# Designing a minibinder against a Virgibacillus DUF342 protein

The starting design is a 66-residue minibinder with three helices, two of which lie against a helical surface of the target, a DUF342 domain-containing protein from Virgibacillus. The target sequence used here may be a single domain of that protein. All structures and binding outcomes below come from computational prediction, not from measurement.

Target sequence: MSLDKENEKKRLELQMKWCEQKDYLLEKINEKLEEMKSIAVYAVEEELSASERQELNEQLNYLKVEVDMLQSQMQPTIH

Starting design: MSKSIEEIIEDIIELEIKLIKQASKKRKKKLLKELIEFIEEVKKLGFSGSSKAFEKAFKKVVKEAR

Along binder helix 1, Ile5, Ile8, Ile12, Leu15 and Leu19 form a nonpolar stripe against target residues that include Leu26, Ile29, Leu33, Met36, Ala43 and Leu60. Binder Glu16 pairs with target Lys37, and binder Lys18 and Gln22 reach target Gln71. From helix 2, binder Arg27 pairs with target Glu27, while binder Phe38, Glu41, Leu45 and the loop residue Phe47 cover the target from Lys37 to Glu45. Both chains have a glutamate at position 34, and the two sit close together.

Every substitution is in the binder. Each variant is made from, and compared with, the working design, meaning the best design so far.

## The surface around target Glu34 and Lys37

F38I gives a large predicted loss. Binder Phe38 rests against target Lys37, Ala40 and Val41, and with isoleucine in its place the calculation finds no reliable placement for the binder. Isoleucine is also hydrophobic, but it is shorter and branches next to the backbone, so the reach and flat face of the ring probably matter here.

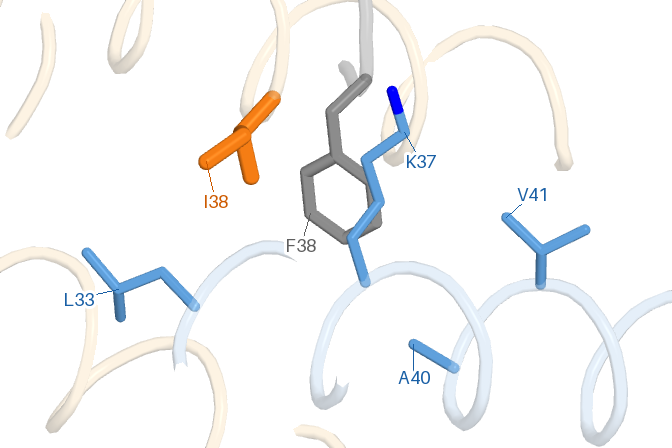
F38I beside target Leu33, Lys37, Ala40 and Val41, with the old side chain in gray, the new one in orange and target residues in blue. Each close-up shows one of several predicted models, with close polar atoms joined by dashes; the text follows the consensus of the predictions, so the two can differ.

E16F/R27Y/F38Y is strongly disfavored by the calculation. It removes the binder charges that pair with target Lys37 and Glu27, and adds a hydroxyl to the ring facing target Ala40 and Val41. Burying that hydroxyl without a partner could be costly, but the modelled complex is too uncertain to show new contacts, and the loss cannot be assigned to any one substitution.

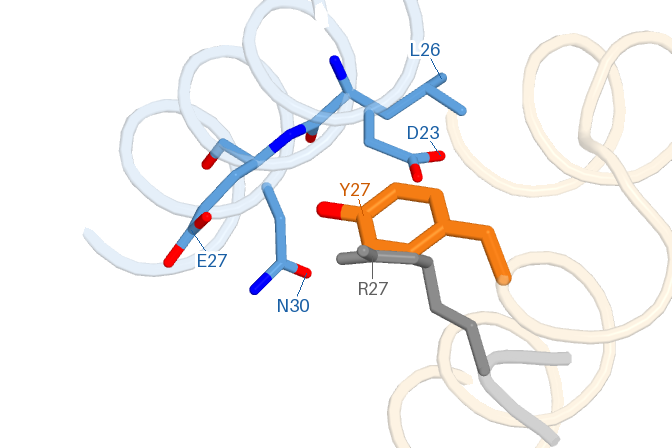
R27Y with target Asp23, Leu26, Glu27 and Asn30.

E34A is predicted to be neutral. The binder loses an acid that sits near target Glu34, and the alanine only grazes target Glu34 and Lys37. Removing a like charge is apparently not enough when so little takes its place. The starting sequence remains the working design.

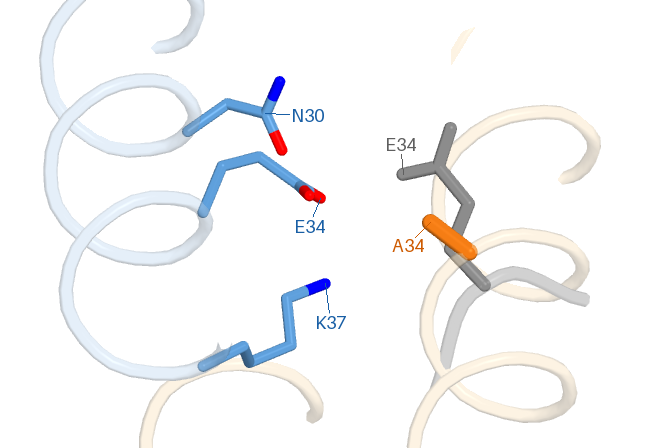
E34A opposite target Asn30, Glu34 and Lys37.

With E16S/F47V, predicted affinity is about unchanged. Binder Ser16 gives up the salt bridge to target Lys37 and hardly reaches the surface, while binder Val47 keeps the contact that phenylalanine makes with target Val44. Binder Glu41 also ends up near the like charge of target Glu45. In this combination, neither the salt bridge nor the ring at binder position 47 seems essential. The pair is not kept.

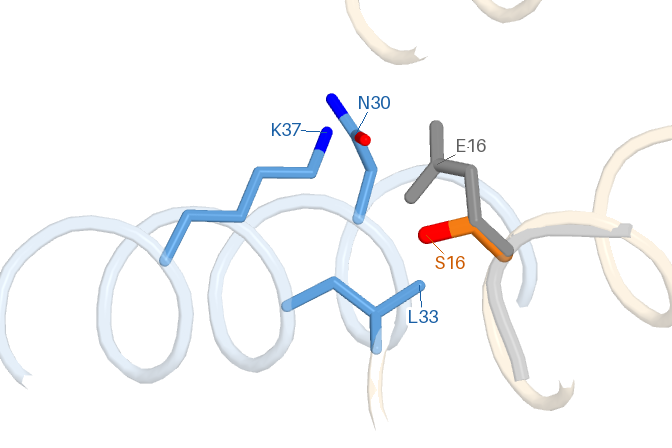
E16S near target Asn30, Leu33 and Lys37.

E34R brings a predicted gain. Where the binder's glutamate faces a like charge, arginine lies against target Glu34 and forms a salt bridge with it, although it also approaches the positive target Lys37. Since alanine here is neutral, the benefit probably comes from the new attraction and packing more than from relief of repulsion. E34R enters the working design.

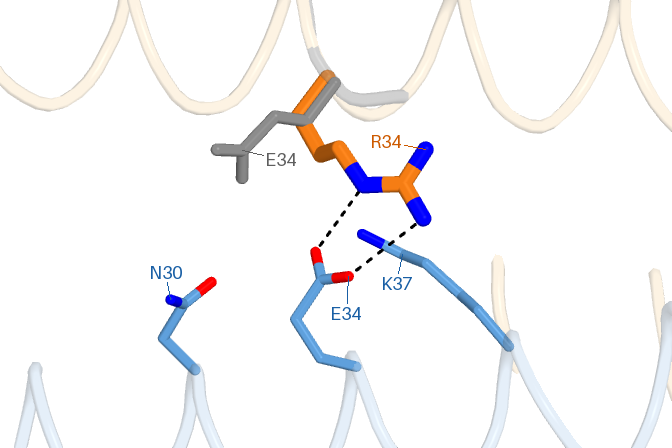
E34R with target Asn30, Glu34 and Lys37.

## Helix 1 and the target surface from Ala43 to Val67

Predicted affinity falls sharply with I5E/I8V/R34T. In the working design, binder Ile5 contacts target Ala43 and Arg53; glutamate trades that packing for a salt bridge to the arginine. Binder Val8 still meets target Leu60, but binder Thr34 only brushes the target and loses the pairing with its Glu34. That target acid now has binder Glu16 nearby. The new salt bridge appears not to repay what is lost, though the individual costs cannot be separated.

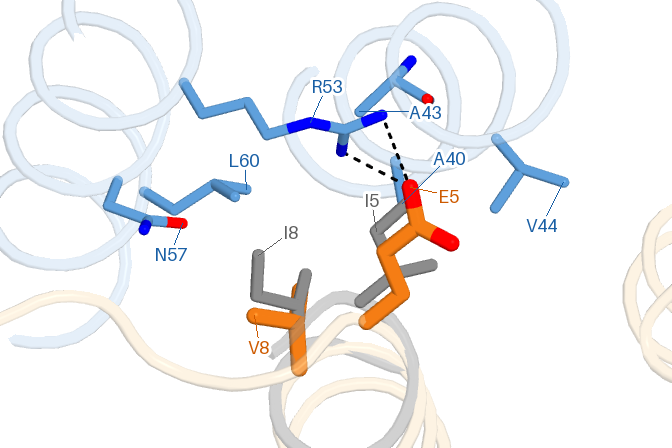
I5E/I8V among target Ala40, Ala43, Val44, Arg53, Asn57 and Leu60.

The calculation has no clear preference for I8L/L15M over the working design. Binder Leu8 keeps target Leu60 and adds Asn57, and binder Met15 keeps target Leu33 and Met36 while extending to Lys64 and Val67. This stretch seems to accept other nonpolar shapes, but touching more residues does not by itself raise predicted affinity. Neither substitution is carried forward.

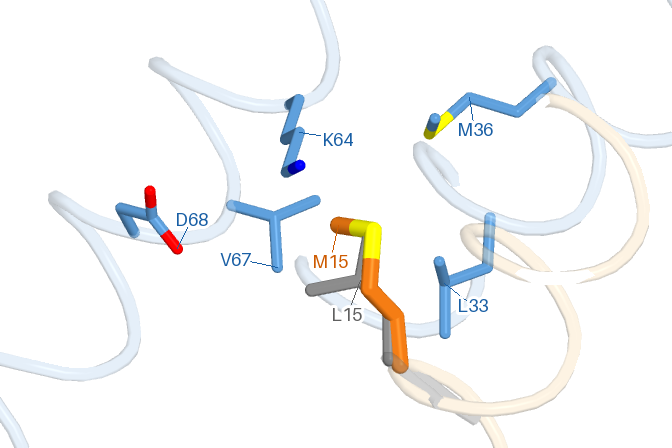
L15M with target Leu33, Met36, Lys64, Val67 and Asp68.

The M1T/I5L/D11E variant is predicted to bind more tightly. Binder Asp11 scarcely reaches target Lys64, whereas glutamate, one methylene longer, lies along the lysine and forms a salt bridge. Binder Leu5 contacts target Ala43 and Val44 in place of Ala43 and Arg53. Binder residue 1 has no lasting contact as either methionine or threonine. The added reach at position 11 is a plausible explanation, as is the shifted packing at position 5, but neither is tested alone. All three substitutions join the working design.

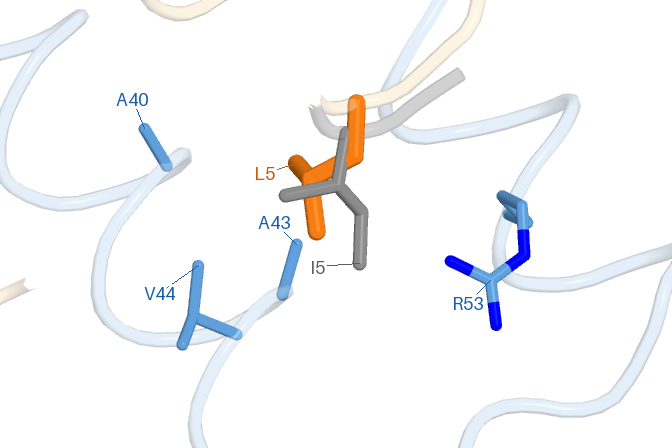
I5L beside target Ala40, Ala43, Val44 and Arg53.

## The patches at target Val41, Leu26 and Gln71

E41L makes no appreciable difference to predicted binding. Leucine sits against target Val41 as the binder's glutamate does, and elsewhere binder Arg34 loses its packing against target Glu34. The carbon portion of glutamate may already supply what this spot can use, so a more hydrophobic side chain adds little. The working design retains Glu41.

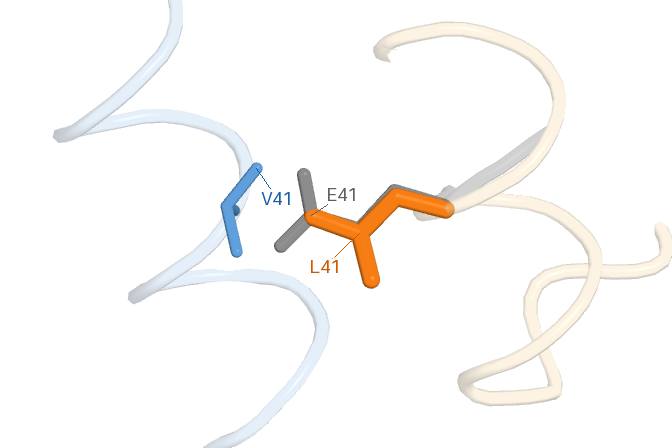
E41L next to target Val41.

K18T/Q22F is predicted to be strongly deleterious. In the working design, binder Lys18 lies against target Gln71 and binder Gln22 hydrogen-bonds to it. The short threonine nearly loses touch with that residue, and the phenylalanine side chain cannot supply the hydrogen bond. Binder Phe22 does contact target Met74 and Gln75, with a backbone hydrogen bond to target Lys22. The loss despite these contacts suggests that engaging target Gln71 matters, although both substitutions disturb it at once.

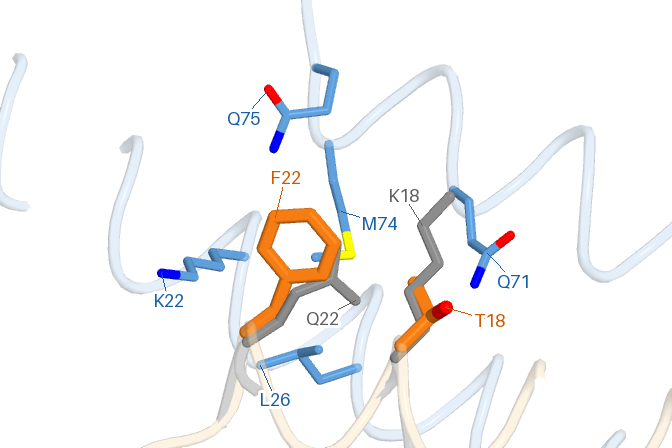
K18T/Q22F with target Lys22, Leu26, Gln71, Met74 and Gln75.

L19K/Q22H leads to a large predicted loss. Binder Leu19 normally nestles among target Leu26, Ile29, Asn30 and Leu33, and lysine would bring a charge into this mostly nonpolar site. Histidine may also fail to reproduce the hydrogen bond from binder Gln22 to target Gln71. Both explanations are inferences from the old contacts, because the variant has no dependable bound arrangement.

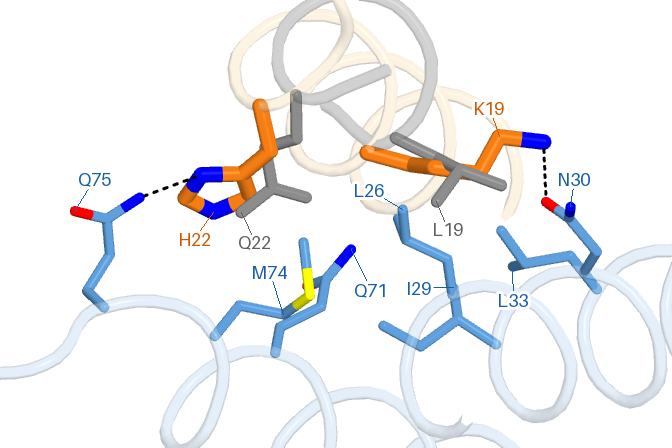
L19K/Q22H among target Leu26, Ile29, Asn30, Leu33, Gln71 and Met74.

## The middle of the interface and its flanks

F38I, now made in a working design that carries Arg34, Leu5 and Glu11, is predicted to bind far more weakly. Without the ring against target Lys37, Ala40 and Val41, the binder again cannot be placed with confidence. The gains elsewhere do not compensate, and the same result in two backgrounds supports a role for binder Phe38 as an anchor.

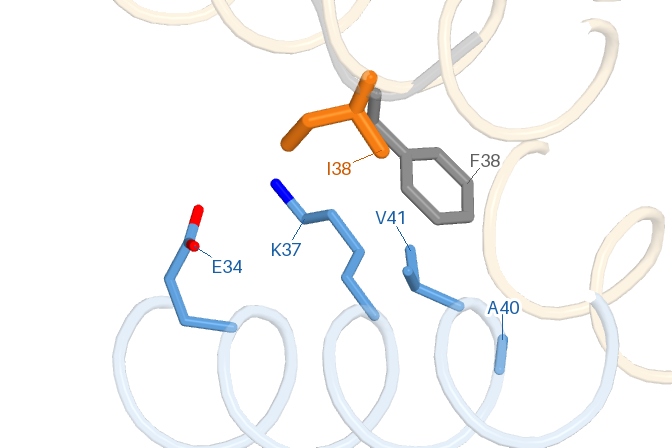
F38I, with the variant laid onto the earlier design's pose, beside target Glu34, Lys37, Ala40 and Val41.

I8D/L15F comes out neutral in the calculation. Binder Asp8 maintains contact with target Leu60 and forms a salt bridge with target Lys64. Binder Phe15 keeps target Leu33 and Met36 and reaches Lys64 and Val67, while binder Lys3 comes near the like charge of target Lys64. Gains and costs may cancel, or both positions may simply be tolerant. The working design stays as it is.

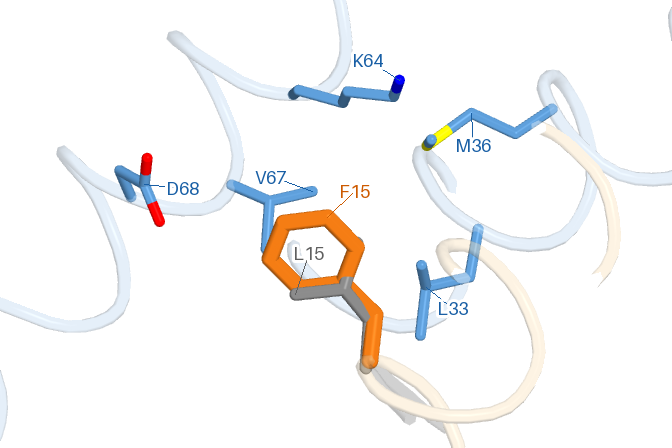
L15F with target Leu33, Met36, Lys64, Val67 and Asp68.

For E16H/R27L/F47D, predicted affinity falls steeply. In the working design, binder Glu16 touches target Leu33 and pairs with Lys37, binder Arg27 pairs with target Asp23, and binder Phe47 covers target Val44. The variant yields no trustworthy complex to compare. The earlier tolerance of E16S/F47V points toward the loss of binder Arg27, or an acid beside the nonpolar target Val44, but histidine at binder position 16 could carry a cost of its own.

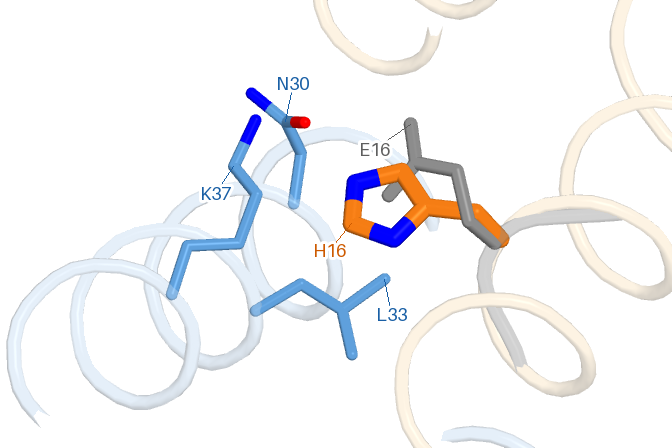
E16H near target Asn30, Leu33 and Lys37.

A23S leaves predicted affinity essentially level. This binder loop residue only skims target Leu26, whether as alanine or serine, so the added hydroxyl appears to have little to act on. Neighboring binder Gln22 loses its contact with target Met74 without an evident penalty. The substitution is not adopted.

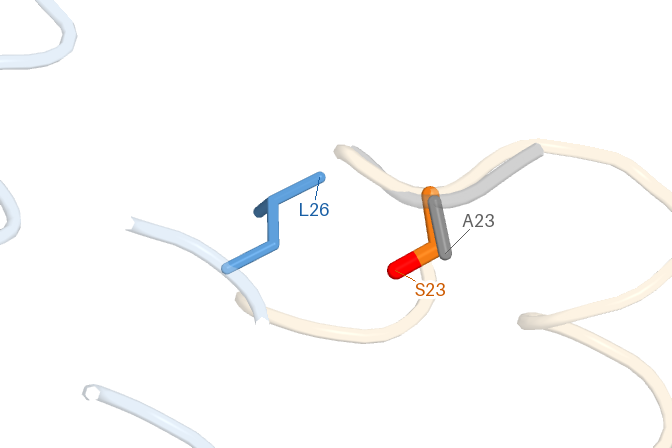
A23S beside target Leu26.

## The binder's N-terminus and the charged contacts

S2M/K60V is predicted to be beneficial. Binder Ser2 hydrogen-bonds to target Asn57, and methionine replaces that bond with broader packing across target Arg53, Gln54 and Asn57. Even polar side chains offer carbon surfaces that a flexible methionine can lie against. Binder position 60, in helix 3, makes no consistent target contact before or after. Met2 is therefore the likelier contributor, though an indirect effect of Val60 is not excluded. Both pass into the working design.

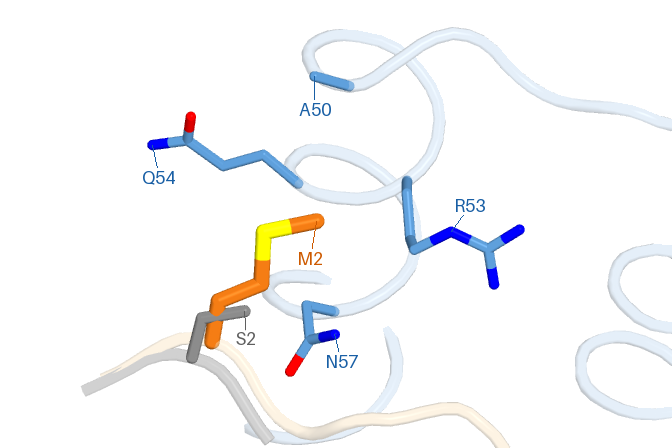
S2M with target Ala50, Arg53, Gln54 and Asn57.

M2E/E11D/R34E is disfavored by the calculation. Binder Glu2 makes only glancing contact with target Gln54 and Asn57, and binder Asp11 loses the salt bridge to target Lys64. Binder Glu34 gains a hydrogen bond to target Asn30 but again faces the like charge of target Glu34, as does binder Glu16. The hydrogen bond from binder Lys3 to target Asn61 also disappears. The result fits the earlier gains involving these positions without showing how much each contributes, and the variant is set aside.

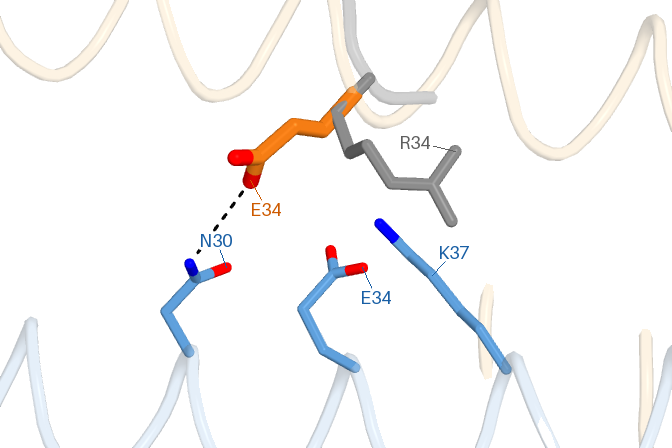
R34E opposite target Asn30, Glu34 and Lys37.

## The whole interface

The best design overall is the one reached with S2M/K60V. It carries M1T/S2M/I5L/D11E/E34R/K60V, is predicted to bind far more tightly than the starting design, and has a confidently modelled interface.

Final design: TMKSLEEIIEEIIELEIKLIKQASKKRKKKLLKRLIEFIEEVKKLGFSGSSKAFEKAFKVVVKEAR

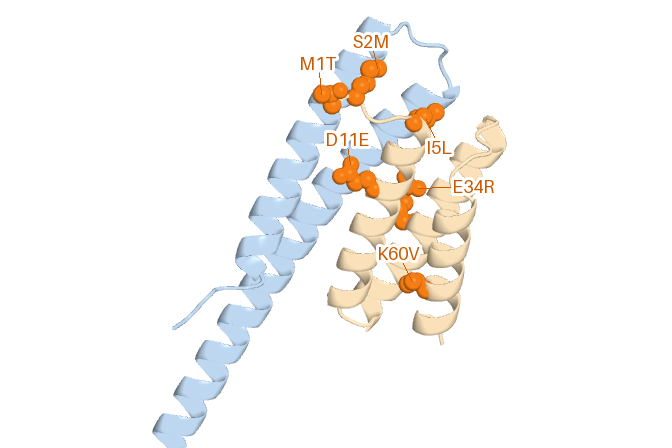
The whole final complex, with the target in pale blue, the binder in pale orange and the side chains that differ from the start as orange spheres.

The predictions favor a binder with a well-fitted nonpolar center. The clearest preference is for phenylalanine at binder position 38, against target Lys37, Ala40 and Val41. Binder Ile12, Leu15 and Leu19 cover the target stretch from Leu26 to Lys37, while binder Leu5, Val42, Leu45 and Phe47 gather around target Val44. There is some latitude: in paired substitutions, binder position 8 accepts leucine or aspartate, position 15 methionine or phenylalanine, and position 47 valine, all without a predicted gain.

Around that center, the predictions favor long side chains that complement the target's charges and polar groups. Arginine at binder position 34, facing target Glu34, is the only gain isolated by a single substitution. Combined variants support binder Glu11 for target Lys64, binder Met2 for the target surface from Arg53 to Asn57, binder Arg27 for target Asp23 and Glu27, and binder Lys18 and Gln22 for target Gln71.

The calculations argue most directly against isoleucine at binder position 38. With less certainty about individual causes, they also disfavor charges at the nonpolar binder positions 5, 19 and 47, and substitutions that give up the contacts with target Glu34 or Gln71.